A nanobody against a DUF6966 domain-containing protein

The target, a DUF6966 domain-containing protein: MYIEKLEELIALLRKAEADNWAEWFNLAKQYYIDGKYEKSYRKVLGAYGGMGNFNDVYWRLPEHDEKRHDFLKSEVWKIAKKALESY

The starting nanobody: QVQLQESGGGLVQPGGSLRLSCAASGFISDDDILSWVRQAPGEGREWVSSIDVDGRLKFYAKSVKGRFTIARDNVKNTLYLLMDSLKSDDTAVYYCAKKELTRDGYKFSWGQGTQVTVSS

The predicted pose of the binder on its target:
């Protein structure tokens, strides 16, 4: 589920001390909870695509957490991208 | 179409301060990201700082964190970069940029740039 994946991604970002990015995704989560679905998906996608994006943040996580982070990063992107196509 | 115009560049001694401004004309969406990017002579573009439209979340490159402050005046549609403790390595053309998500992907709008020179 989108929300569950967001919550797990936020937790990993907090663990990696990437608090500003964790708050970015937390805002996306809150938009979704408030029924602002399109705004939530657009906020998520704003973290990707270059120019100091979420992918440019350097952090260290244990190997298991790195793989889980990579998976969640990809999954959250795919869900938001696909959902916006229906709008 | 958004137009971006930087100002406030100039010649300053090491340790000095400058404030750059970027005036935006046209619409800026809630989910756009506003950034400063610089290019030193003979080098590629280097991202400096970004801010979300609400001004709540600010991001900085490691090389400028603690010395530069990004801010936005939503009413005036103006983006700022306050530069303190300037070093010769900060010499560059500074560009204001907007990243937006369109149906066709990410689209970037760029200003013309303003020159910052840090020299004794």
């Amino acid at each position: 589920m989108y929300i569950e994946k967001l919550e797990e991604l936020i937790a990993l970002l907090r663990k990696a001390e990437a608090d500003n990015w964790a708050e970015w995704f937390n805002l996306a989560k809150q938009y979704y909870i408030d029924g602002k679905y399109e705004k939530s998906y657009r906020k998520v996608l704003g973290a990707y695509g270059g120019m100091g994006n979420f992918n440019d943040v350097y952090w260290r996580l244990p190997e298991h957490d790195e793989k889980r982070h990579d998976f969640l990063k990809s999954e959250v992107w795919k869900i938001a991208k696909k959902a916006l196509e229906s709008y | 179409q958004v137009q971006l115009q930087e100002s406030g560049g100039g010649l300053v001694q090491p340790g000095g301060s400058l404030r750059l401004s970027c005036a935006a004309s046209g619409f800026i969406s809630d989910d756009d990201i506003l950034s400063w990017v610089r290019q030193a002579p003979g080098e590629g573009r280097e991202w400096v700082s970004s801010i979300d439209v609400d001004g709540r979340l600010k991001f900085y490159a490691k090389s400028v964190k603690g010395r530069f402050t990004i801010a936005r005046d939503n009413v005036k549609n103006t983006l700022y970069l306050l530069m303190d403790s300037l070093k010769s390595d900060d010499t560059a053309v500074y560009y204001c940029a907007k990243k937006e998500l369109t149906r066709d992907g990410y689209k970037f709008s760029w200003g013309q740039g303003t020159q910052v020179t840090v020299s004794s």

The site comprises target helices bearing Trp21, Trp24 and the basic Lys39, Arg42 and Lys43, and a glycine-rich loop around Met51. Numbering is sequential along each chain, without an antibody scheme. Every structure and binding effect here comes from computation rather than experiment.

Each round alters the baseline, the best design so far, and only improvements carry forward. Substituted residues are the binder's, and the residues they touch are the target's.

Round 1 makes S29R in CDR1, where serine has no lasting contact. Predicted binding improves, and Arg29 joins the baseline. It lies near the like-charged Arg42, so its contacts do not explain the gain.

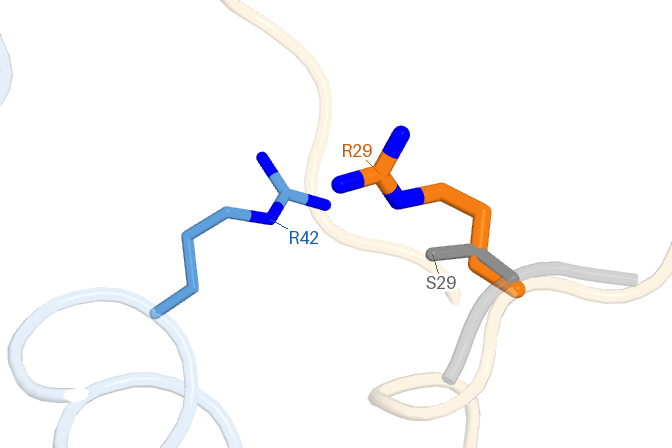
S29R beside target Arg42, with the old side chain gray, the new one orange and the target blue. Only one of the repeated predictions is pictured each time, with dashes for its possible hydrogen bonds; the description keeps to bonds found in a majority of the models.

Round 2 makes D54E in CDR2, where aspartate has no steady partner. Modelled binding stays about level. Glutamate finds no partner either, so its extra length probably matters little.

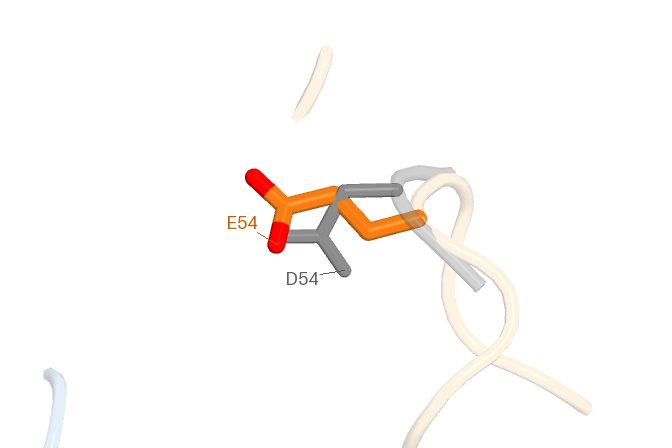
D54E, with no target residue near enough to draw.

Round 3 pairs K58G in CDR2 with L101H in CDR3. Lys58 makes a backbone hydrogen bond to Asn20; Leu101 makes one to Arg42 and rests against Arg42 and Leu45. The pair makes for a far worse predicted binder. No reliable pose emerges, and neither substitution can be blamed alone.

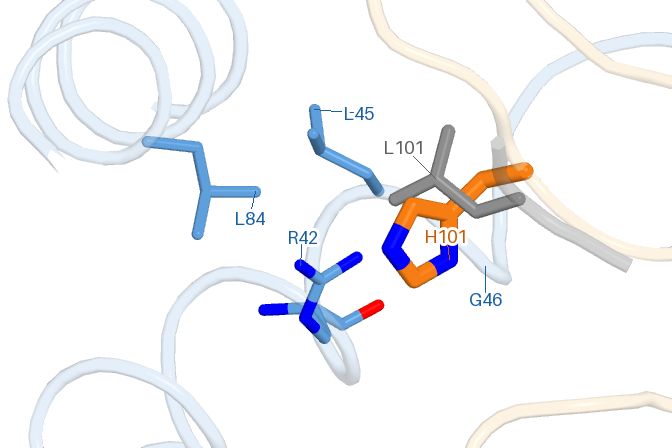
L101H with target Arg42, Leu45 and Gly46.

Round 4 makes Y106V in CDR3, where tyrosine lies against Leu45, Tyr48 and Gly49 and hydrogen-bonds to the Leu45 backbone. The computed hold loosens. Valine only grazes Tyr48, and is probably too short to cover this surface.

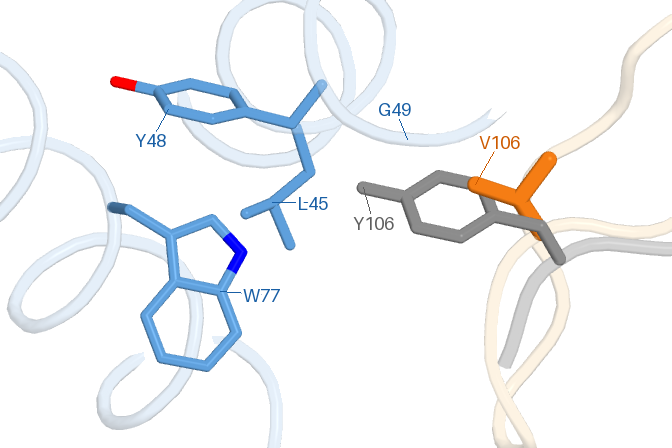
Y106V with target Leu45, Tyr48 and Gly49.

Round 5 combines R29W, near Arg42, with Y106N, at the ring covering Leu45, Tyr48 and Gly49. The complex is expected to be far less stable. The binder cannot be placed with confidence; losing the tyrosine plausibly contributes, but the effects are not separated.

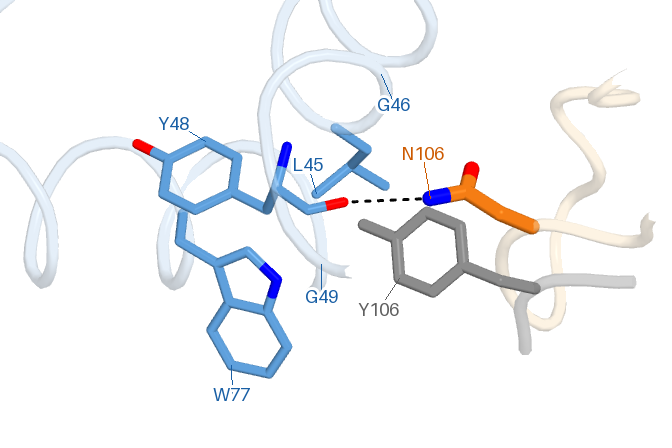
Y106N with target Leu45, Tyr48 and Gly49.

Round 6 makes D31E in CDR1, where aspartate leans on Arg42 and forms a salt bridge with it. Estimated affinity is higher, and Glu31 enters the baseline. It keeps the bridge and also reaches Lys43. The binder's Asp30 trades its Lys39 salt bridge for packing there and hydrogen bonds to Tyr31 and Lys43. The longer acid seems to seat the loop better on this basic patch.

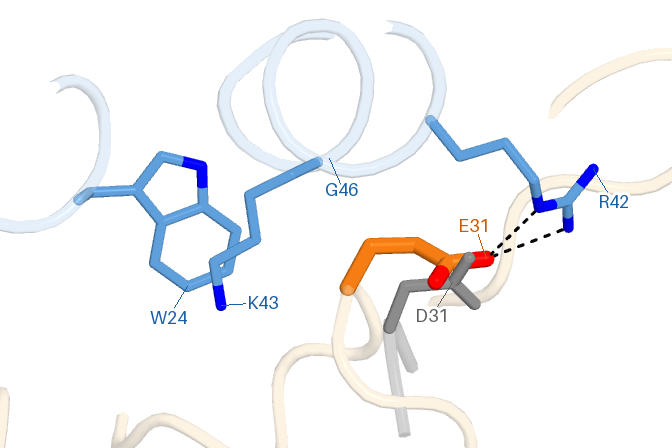
D31E with target Arg42 and Lys43.

Round 7 makes L57F and F59H in CDR2. Leu57 touches Asn20, Glu23 and Trp24, while Phe59 touches Asn20 and Trp21. Predicted binding deteriorates. Phe57 exchanges Glu23 for Trp21, and His59 retains only Trp21. The pair may fit this largely aromatic surface less well, though each substitution's share is unknown.

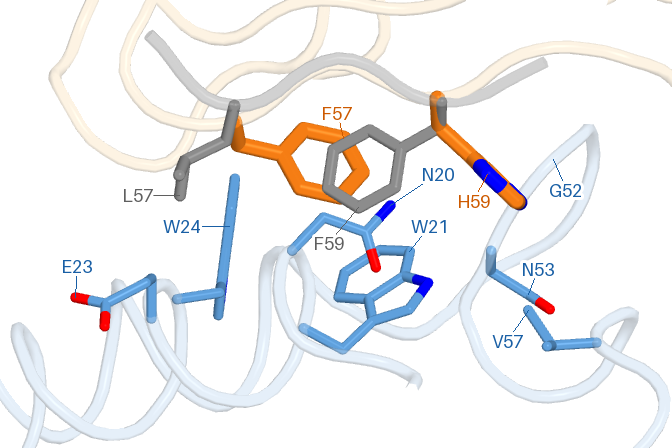
L57F and F59H with target Asn20, Trp21, Glu23 and Trp24.

Round 8 makes Y106H, replacing the tyrosine over Leu45, Tyr48 and Gly49. Modelled binding drops sharply. Histidine hydrogen-bonds to the Leu45 and Tyr48 backbones and still touches Tyr48 and Gly49, but, like valine, loses the packing against Leu45. Polar bonds apparently cannot replace the larger ring's coverage.

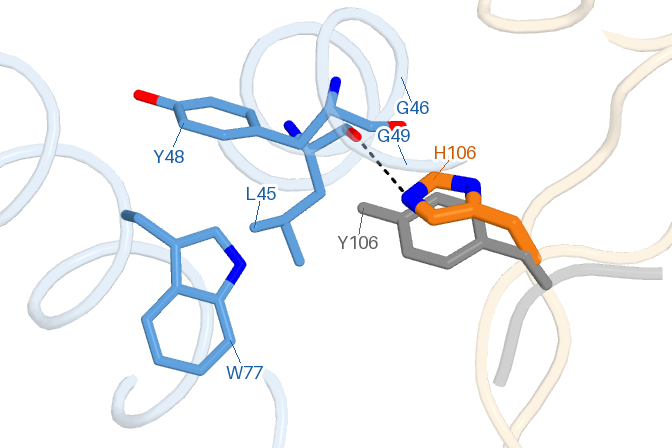
Y106H with target Leu45, Tyr48 and Gly49.

Round 9 makes D30W in CDR1. Asp30 touches Lys39, hydrogen-bonds to Tyr31, and holds Lys43 through a salt bridge and a backbone hydrogen bond. The substitution makes for a much worse predicted binder. Tryptophan lies against all three but forms none of those bonds, suggesting that this patch rewards charge and hydrogen bonding over bulk.

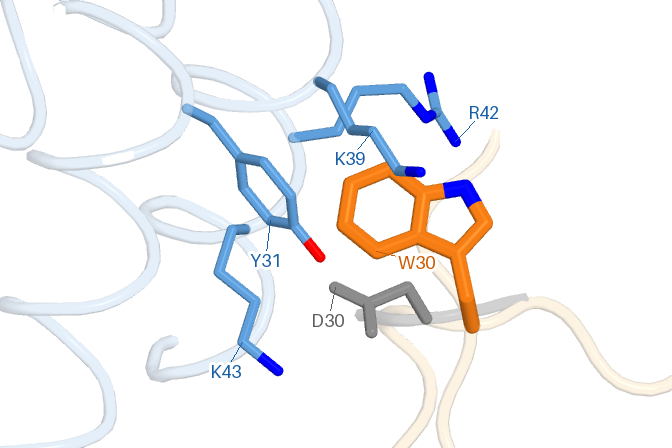
D30W with target Tyr31, Lys39 and Lys43.

Round 10 makes F108Y in CDR3, where phenylalanine rests on Met51. The computed hold is looser. The ring shifts to Gly50, and the residue hydrogen-bonds to the Met51 backbone, perhaps a poor exchange for nonpolar contact with methionine.

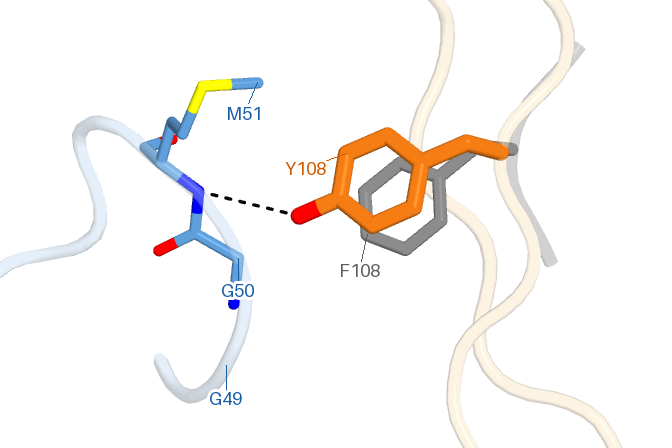
F108Y with target Gly49, Gly50 and Met51.

Round 11 makes R29P, replacing the arginine near Arg42. The complex is expected to be much less stable. Proline has no lasting contact, and the binder's Asp30 switches its salt bridge from Lys43 to Lys39. Proline's constrained backbone may distort CDR1.

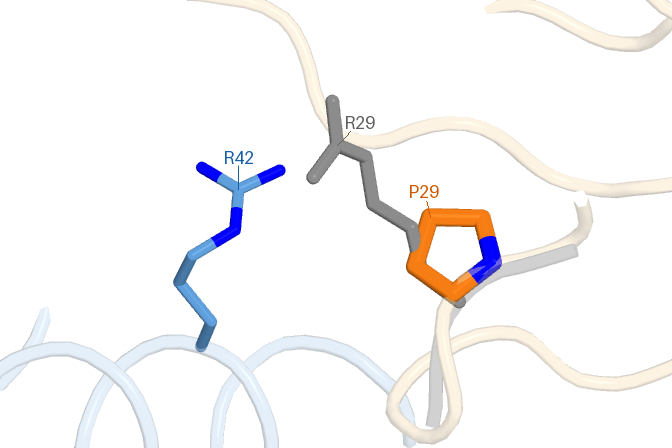
R29P with target Arg42.

Round 12 pairs I33L in CDR1 with K107S in CDR3. Ile33 touches Trp24, while Lys107 has no steady partner. Estimated affinity is close to that of the baseline, which stands. Leucine still meets Trp24, though the binder's Asp52 no longer does, and serine stays uninvolved. Similar nonpolar packing presumably suffices.

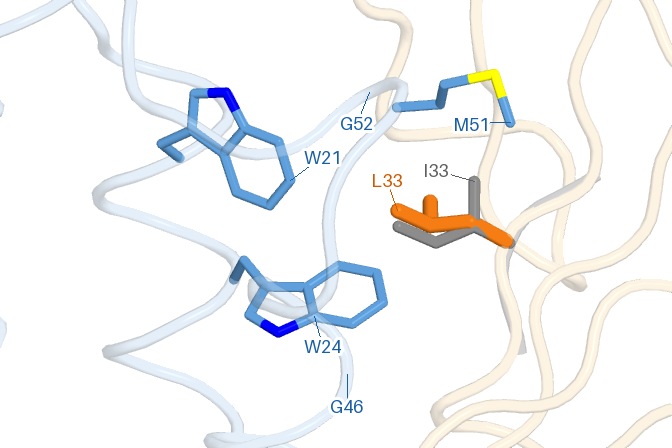
I33L with target Trp21 and Trp24.

Round 13 makes K99R in CDR3. Lysine touches Met51 and hydrogen-bonds to the backbones of Gly46, Tyr48 and Gly50. Predicted binding deteriorates. Arginine lies against Gly46 and Gly49 and keeps the glycine bonds, but loses Tyr48 and Met51. A compact ammonium group probably fits among these carbonyls better than a flat guanidinium.

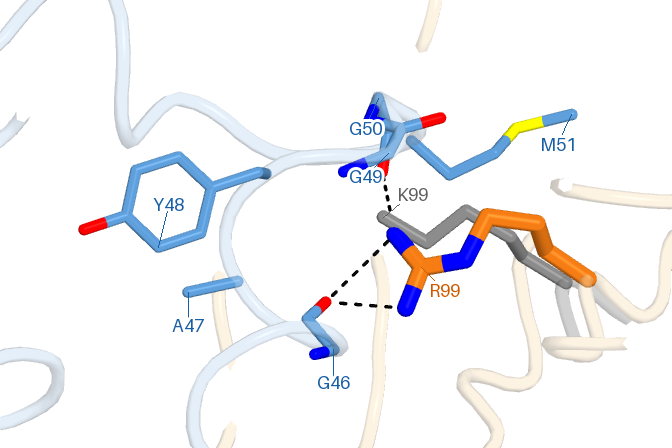
K99R with target Gly46, Tyr48, Gly50 and Met51.

Round 14 makes F108R, replacing the ring on Met51. Modelled binding drops steeply. Arginine merely brushes Gly49, Gly50 and Met51, and its charge likely suits the nonpolar methionine poorly.

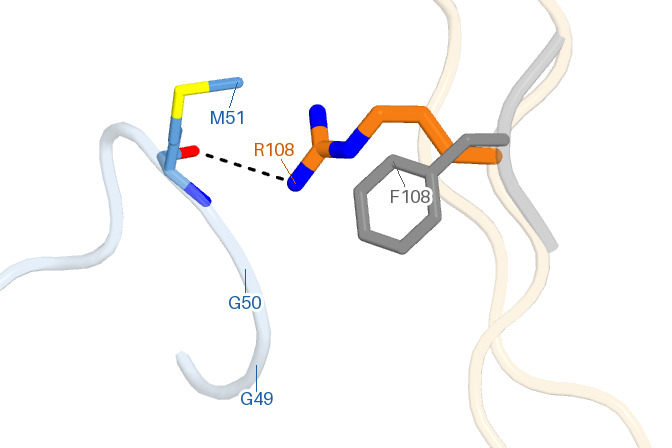
F108R with target Gly49, Gly50 and Met51.

Round 15 makes L101I, where leucine meets Arg42 and Leu45. This makes for a far worse predicted binder. Isoleucine touches both, plus Gly46, but the backbone hydrogen bond to Arg42 disappears, as do the bonds from the binder's Asp30 to Tyr31 and Lys43. Branching nearer the backbone may shift the binder along the helix.

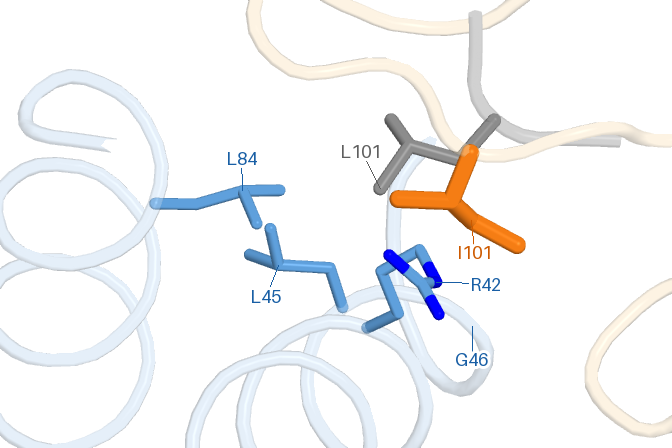
L101I with target Arg42, Leu45 and Gly46.

Round 16 makes S50H in CDR2, where serine hydrogen-bonds to the Met51 backbone. The computed hold is much looser. Histidine bonds to the Gly52 backbone instead and presses on Trp21 and Gly52, while the binder's Asp30 again loses its bonds to Tyr31 and Lys43. The added bulk may lever the surfaces out of register.

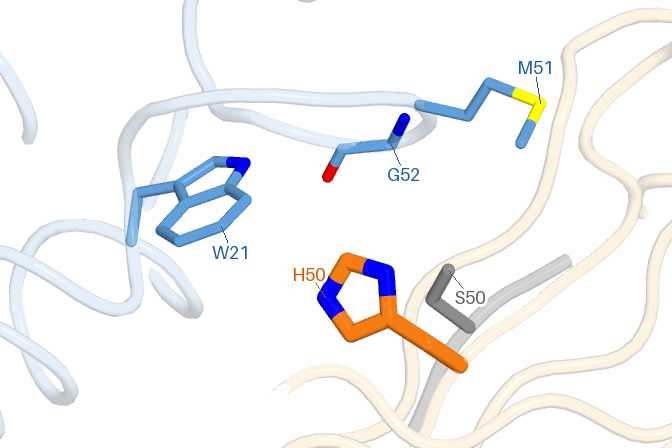
S50H with target Trp21, Met51 and Gly52.

Round 17 combines I28L in CDR1 with F108Y. Ile28 has no lasting contact, and Phe108 rests on Met51. The complex is expected to be more stable, and both substitutions are kept. Tyr108 now retains Met51 while hydrogen-bonding to the Gly49 backbone, and the binder's Asp30 adds packing against Lys43. Since F108Y alone fares worse on the same baseline, I28L makes the difference in this pairing. Leu28 has no steady partner and is untested alone, so its mechanism is unclear.

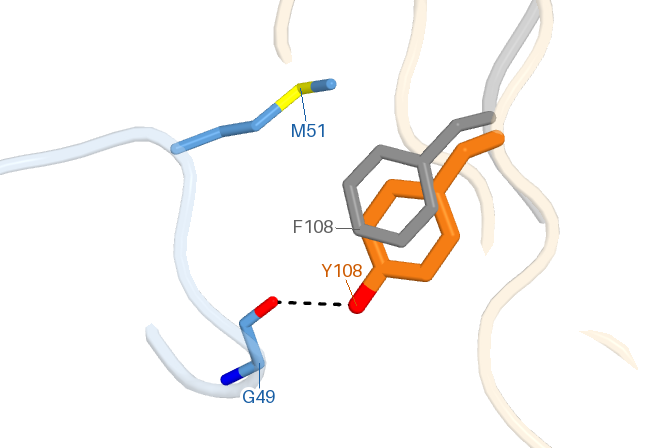
F108Y with target Gly49 and Met51.

The best design carries I28L, S29R, D31E and F108Y. Its interface is modelled with confidence, and it is predicted to bind far better than the starting nanobody.

Its sequence: QVQLQESGGGLVQPGGSLRLSCAASGFLRDEDILSWVRQAPGEGREWVSSIDVDGRLKFYAKSVKGRFTIARDNVKNTLYLLMDSLKSDDTAVYYCAKKELTRDGYKYSWGQGTQVTVSS

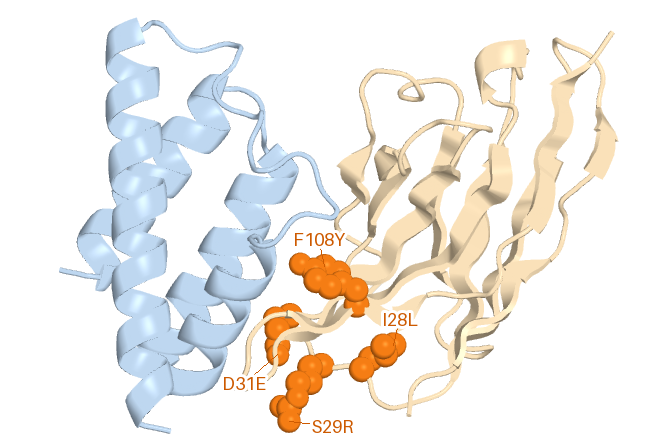
The final complex, target pale blue and binder pale orange, with side chains that differ from the start as orange spheres.

Against the target's basic helix, the predictions favor acids in the binder, Asp30 and the longer Glu31, with Leu101 alongside. For the exposed backbone in and around the target's glycine-rich loop, they favor the binder's Lys99 and small Ser50 as hydrogen-bonding partners, and the broad ring of Tyr106 as cover. Target Met51 is best served by an aromatic ring at binder position 108, with tyrosine favored only in the company of Leu28. The target's tryptophans appear to suit nonpolar side chains at binder positions 33, 57 and 59, and arginine is preferred at 29 for no evident reason. Within the binder, the predictions disfavor proline at 29, bulk at 30 or 50, smaller residues at 106, arginine at 99 or 108, and even the seemingly conservative isoleucine at 101.